The target is a hemerythrin domain-containing protein from Alphaproteobacteria: MLGIAEGILQDLHNDHSEVDSLMDRITGSGDGTEREALFEEMKTKLLAHAHAEQEVLYRPLEASRSEASRSFAHEGTNEHQILEKQLQKLSTEGDKTSEQWAAELKVLRELVEHHVKEEESTGFGCARHDFGKDELEAMAQRFQTRKAQLMTRVAA

The starting design is a 65-residue helical minibinder: QDLMEAYAELVERIEGYSDEEQVRELARFVLENLDRIDDDAGEVIAANAGMDYEELKKLGEELAQ

Co-folded model of the target and the binder:
Amino acid sequence: MLGIAEGILQDLHNDHSEVDSLMDRITGSGDGTEREALFEEMKTKLLAHAHAEQEVLYRPLEASRSEASRSFAHEGTNEHQILEKQLQKLSTEGDKTSEQWAAELKVLRELVEHHVKEEESTGFGCARHDFGKDELEAMAQRFQTRKAQLMTRVAA
Amino acid sequence: QDLMEAYAELVERIEGYSDEEQVRELARFVLENLDRIDDDAGEVIAANAGMDYEELKKLGEELAQ
């Protein structure tokens, strides 16, 4: 369809689906130990995803000749910073079963959903416009390699 | 409603459509919003349809007949 099978764009879409599933599982868990484990998994994956896409996709888009691409990338870079601050807040809270924590998670989810919605529409268009098919495949390799490195670092 | 917000809502809505239906919906969106889409935004939208912007505009005109 809208080129979801094109290199890094497929990887981004798959990661977004995985994070969404983890957020559902966190919300549906009543066990504090299980919720903590699910949250740490989601945190690790979301941080690695955000940092890798910033480096591999957003940085090149910030240098694009296209104003639409540059504007999208600058906005997304700011959104990454906001997402990371909210994620840090959630991470440092001791009681992940409280109503306050649940409300904070809902805010994170809304931030992630907004970011994903813009990325998978405008962002994918910018990427397809700026990069050829071979470039998107090469970016996928860099994205997966970088994400794996970051997941090892964050989990440590 | 902001143009790019409306575009994002469209893309989300048509995600499950066939490729052909998605392209037709993108073409209709371009035609309906032609006065608000500069060439740069038009090329970004067209890239998602697998077409250049002039082709997508032409398709929109044909679908409106």

The site combines the target's N-terminal loop (M1, L2, G3), a patch from S66 to S69, and a helical stretch from K117 to H129. The binder meets it with its first three helices. All structures and outcomes here come from a computer model, so they are plausible predictions that have not been verified by experiment.

## Candidate 1

The edits are E15K/A47T/N48I. Binder E15 sits near the like-charged target E120, and A47 rests on target R128 and H129. Binder N48 packs against target L2 and hydrogen-bonds to R128 and the backbone of S121 and G125. In brief, the prediction is far worse. The model cannot place this variant reliably. Isoleucine cannot make the asparagine's hydrogen bonds, a likely cost, though the other edits may contribute.

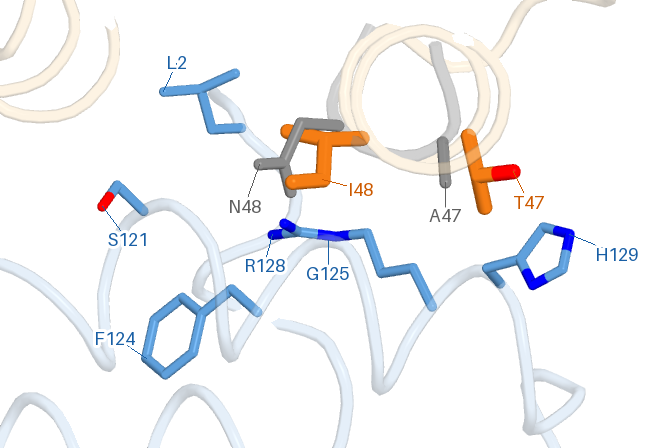
N48I and A47T laid onto the earlier pose near target L2, S121, G125, R128 and H129, with old side chains gray, new ones orange and target residues blue. Throughout, dashed lines are the polar contacts of just the one model drawn; the text counts only contacts that most of the models share.

## Candidate 2

In E12P/E15R/Y17D, binder E12 grazes target K117, E15 lies near target E120, and loop residue Y17 makes no lasting contact. With these edits, we expect looser binding. R15 forms a salt bridge with target E120, hydrogen-bonds to the backbone of L2, and packs on G3 and H13. Those contacts look favorable, but P12 may distort helix 1, and binder D40 loses its bond to the target's E67 backbone.

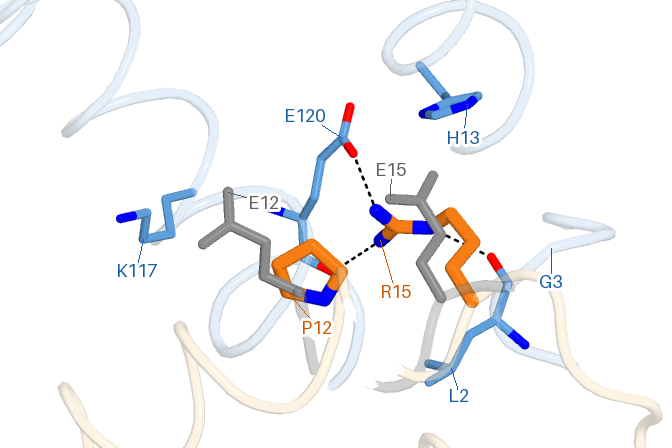
E15R and E12P beside target L2, G3, H13, K117 and E120.

## Candidate 3

Next is Y7E/V11L/D19H. Binder Y7 lies on target S121, V11 on L2 and S121, and D19 packs on target M1 and hydrogen-bonds to its backbone. This variant is predicted to bind about as well as the current lead, still the starting design. E7 hydrogen-bonds to target T122, L11 keeps the valine's partners, and H19 only brushes target G3. Gains and losses may cancel.

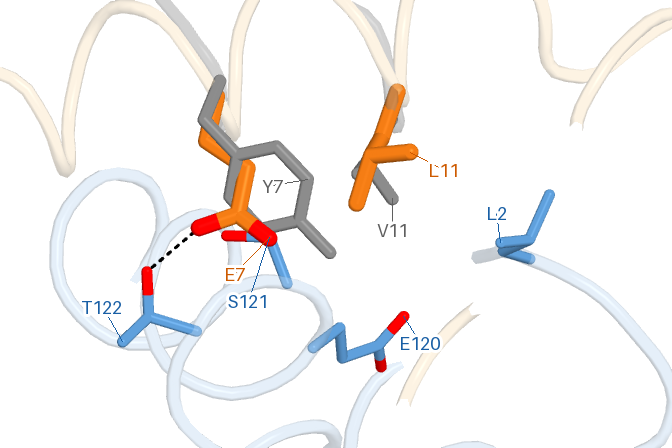
V11L and Y7E with target L2, E120, S121 and T122.

## Candidate 4

Y17M/R24E/K58A changes binder residues in a loop, helix 2 and helix 4, none in steady contact with the target. Following these edits, the binder is expected to hold less tightly. The new residues make no lasting contact either, so the interface does not explain the decline. Removing two positive charges from an acidic binder could affect its fold.

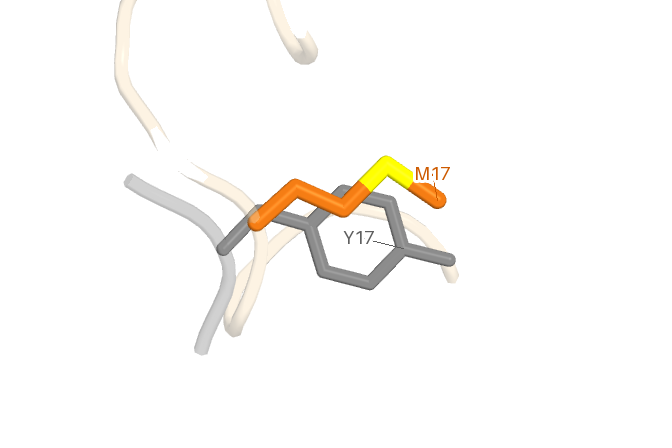
Y17M, with no target residue near enough to draw.

## Candidate 5

In E15Q/E43M/N48V, binder E15 neighbors target E120, E43 skims target H129, and N48 bonds to target S121, G125 and R128. This variant probably binds far less strongly. No dependable pose emerges. As in candidate 1, a branched hydrophobic residue replaces N48, which suggests its polar amide matters, although both candidates also alter position 15.

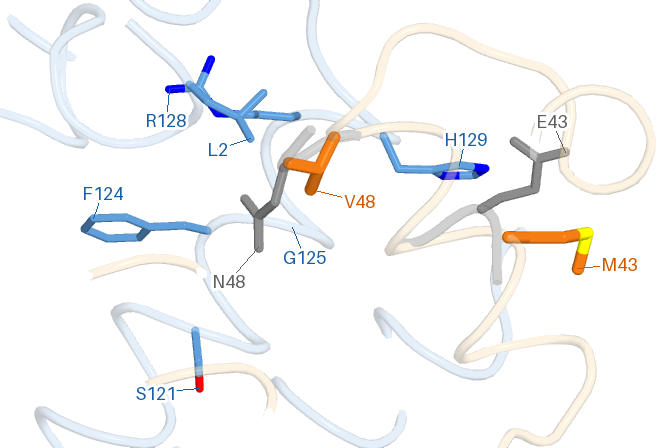
N48V and E43M near target L2, S121, G125, R128 and H129.

## Candidate 6

The edits are E15D/D40S/V44I. Binder E15 is close to target E120, D40 hydrogen-bonds to target S66 and the backbone of E67 and A68, and V44 sits on target G125 and C126. In a word, the prediction is worse. D15 turns to target M1, I44 extends to target A68 and H129, and S40 keeps the bonds to S66 and A68 but drops E67. The shorter serine may anchor that patch less well.

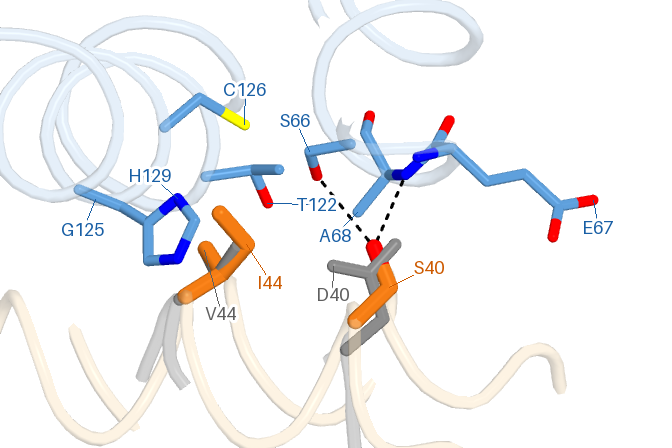
V44I and D40S with target S66, E67, A68, G125, C126 and H129.

## Candidate 7

In Q22I/L26V/A47L, binder Q22 and L26 both pack on target L2, Q22 also bonds to its backbone, and A47 touches target R128 and H129. If we introduce these edits, predicted binding is much looser. The placement becomes uncertain. Isoleucine gives up the side-chain hydrogen bond, valine has less reach, and leucine may crowd the target helix.

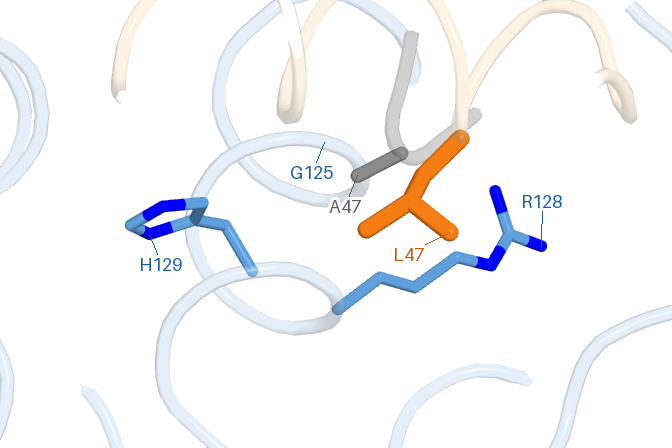
A47L beside target G125, R128 and H129.

## Candidate 8

E12D/E15R/E54S replaces binder E12, at the edge of target K117; E15, near target E120; and E54, away from the interface. The variant is a stronger predicted binder and becomes the current lead. R15 turns a like-charge pairing into a salt bridge with target E120, while D12 still grazes K117 and S54 contacts nothing. The bridge is the likeliest cause, which would put candidate 2's decline down to its other edits.

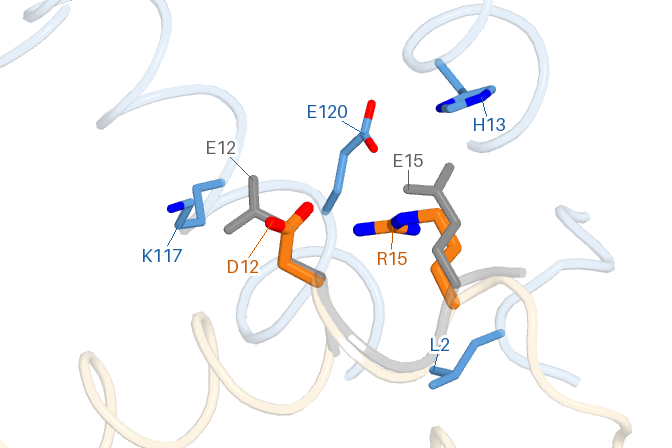
E15R and E12D with target L2, H13, K117 and E120.

## Candidate 9

Next is Y7K/R15G/D40S. Binder Y7 rests on target S121, R15 pairs with target E120, and in this lead D40 lies near the like-charged target E67. Following these edits, the binder is predicted to bind far less tightly. The model finds no trustworthy pose. Glycine removes the salt bridge and may loosen helix 1, though the other edits cannot be cleared.

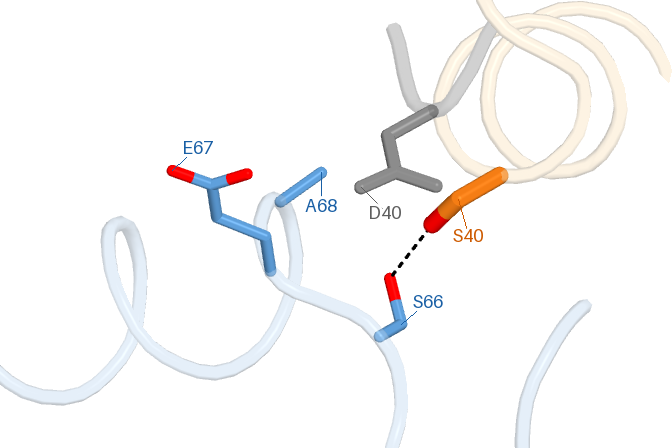
D40S next to target S66, E67 and A68.

## Candidate 10

A41L/E43Y/V44F alters helix 3, where A41 brushes target A68, E43 brushes H129, and V44 packs on G125 and C126. This variant probably binds much more weakly. Its position on the target is unresolved. All three side chains grow, and a phenyl ring at 44 may not fit where the helices approach closely over target G125.

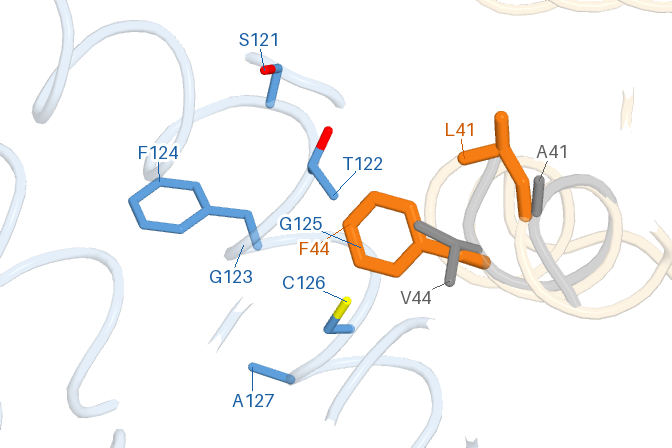
V44F and A41L laid onto the earlier pose, with target S121, T122, G125 and C126.

## Candidate 11

In D19F/Q22V/A49F, binder D19 and Q22 hydrogen-bond to the backbone of target M1 and L2 respectively, and A49 lightly touches M1. The short verdict is a far worse prediction. No reliable complex forms in the model. The target's exposed N-terminal backbone may need a polar partner: candidate 3 tolerates histidine at 19 with Q22 intact, whereas here both become hydrophobic.

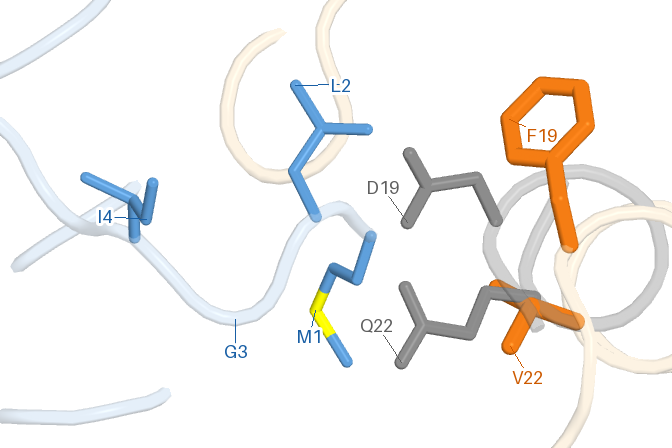
Q22V and D19F beside target M1, L2, G3 and I4.

## Candidate 12

The edits are E9D/D12S/A41I. Binder E9 has no steady partner, D12 grazes target K117, and A41 grazes target A68. With these edits, we expect tighter binding, and this becomes the current lead. D9 packs against target K117 and forms a salt bridge with it, while S12 and I41 remain peripheral. The new charge pair is the most plausible source of the gain.

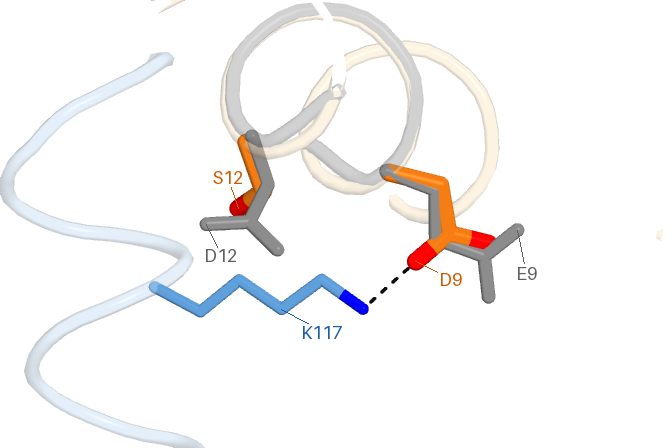
E9D and D12S with target K117.

## Candidate 13

In D9Y/D40E/A49M, binder D9 pairs with target K117, D40 hydrogen-bonds to target S66, E67 and A68, and A49 skims target M1. The variant is a much weaker predicted binder than the current lead. It cannot be positioned with confidence. Tyrosine forfeits the salt bridge, and the longer glutamate may overshoot the backbone groups that aspartate reaches.

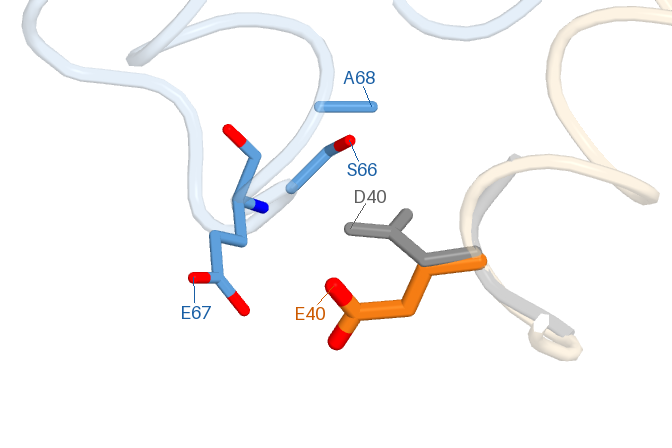
D40E laid onto the earlier pose near target S66, E67 and A68.

## Candidate 14

A8L/D9G/D19Y replaces binder A8 and D9, both against target K117, and D19, bonded to target M1. Following these edits, the binder is expected to hold far less tightly. The pose is again uncertain. Glycine loses the charge pair and favors helices poorly, while leucine may be too large for the alanine's space.

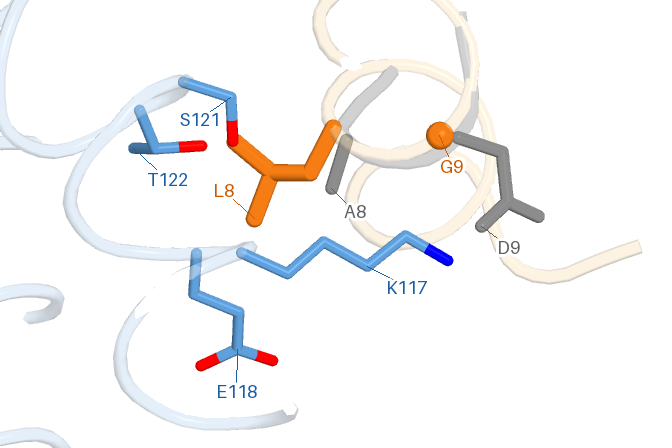
A8L and D9G laid onto the earlier pose, with target K117, E118, S121 and T122.

## Candidate 15

In D9Y/R15K/V44R, binder D9 pairs with target K117, and R15 pairs with target E120 and bonds to the backbone of L2 and E120. Binder V44 lies on target G125 and C126. This variant probably binds far less strongly. There is no dependable pose to inspect. Lysine keeps the charge but offers fewer hydrogen bonds, tyrosine loses the K117 bridge, and R44 would put a long, charged chain in a snug spot.

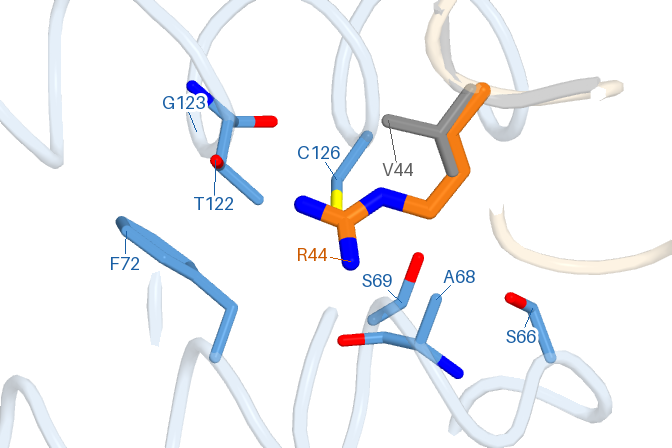
V44R laid onto the earlier pose among target S66, A68, S69, F72, T122 and C126.

## Candidate 16

Next is A8L/D40N/E43P. Binder A8 touches target K117, D40 bonds to the target's S66 to A68 patch, and E43 brushes target H129. Summed up, the prediction is far worse. The model settles on no reliable placement. Proline probably disrupts helix 3, and asparagine may accept backbone hydrogen bonds less well than aspartate. A8L also appears in candidate 14, but never alone.

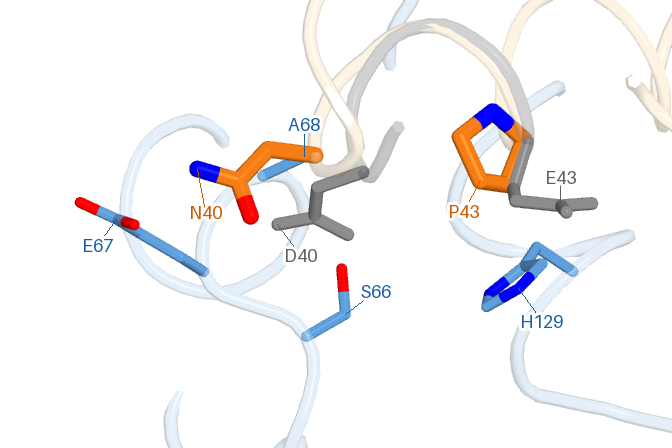
D40N and E43P laid onto the earlier pose near target S66, E67, A68 and H129.

## Candidate 17

In Y17M/D38N/V44I, binder loop residues Y17 and D38 have no steady target contact, and V44 packs on target G125 and C126. With these edits, predicted binding tightens, making this the current lead. I44 adds contact with target H129, binder D40 now packs on target S66, and M17 and N38 stay off the interface. A little extra hydrophobic bulk at 44 plausibly helps, but V44I and Y17M each appear in a weaker candidate too, so the accompanying edits matter.

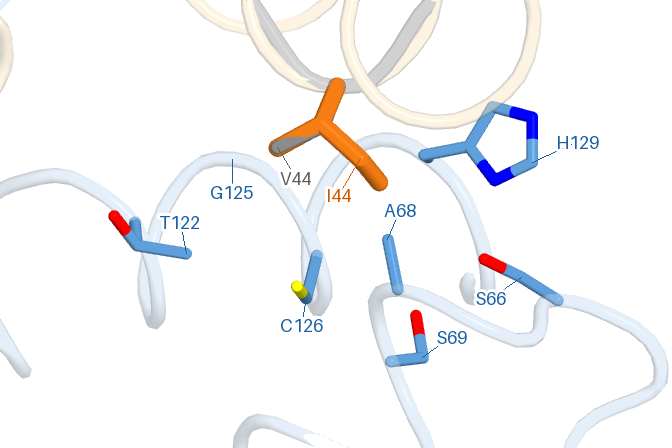
V44I with target S66, A68, T122, G125, C126 and H129.

## The design and its target

The best design overall is candidate 17: QDLMEAYADLVSRIRGMSDEEQVRELARFVLENLDRINDDIGEIIAANAGMDYSELKKLGEELAQ

It carries E9D/E12S/E15R/Y17M/D38N/A41I/V44I/E54S relative to the start. It is predicted to bind far better, with a confidently modelled interface.

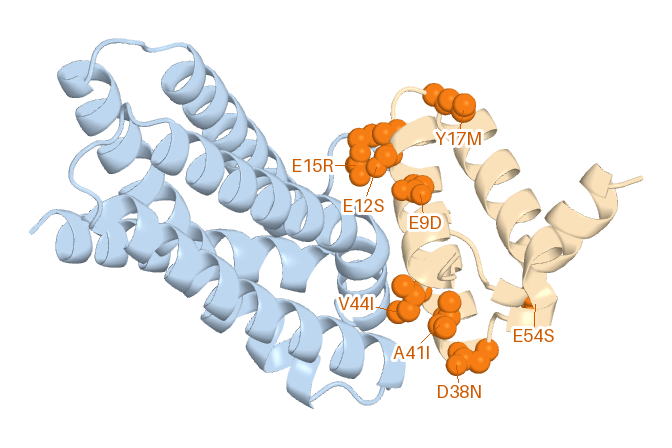
The final complex, with the target pale blue, the binder pale orange and side chains that differ from the start shown as orange spheres.

The predictions favor complementary charges on helix 1: aspartate at binder position 9 for target K117, and arginine at 15 for target E120. Binder M4, Y7, A8 and V11 supply the packing around them, with some apparent latitude at 7 and 11. At the target's N-terminus, the favored arrangement surrounds M1 and L2 with hydrophobic V11, I14 and V23, while polar D19 and Q22 bond to the backbone.

On helix 3, the predictions favor aspartate at 40 for the target's S66 to A68 patch, a medium branched hydrophobic residue at 44 over G125 and C126, and a small one at 47. Asparagine at 48 bonds to target S121, G125 and R128, and binder E43 adds a bond to target H129.

They disfavor prolines or glycines within the contacting helices, bulky residues at 8, 44 and 47, and hydrophobic replacements for Q22 or N48. Since every candidate combines several edits, each of these preferences is an inference.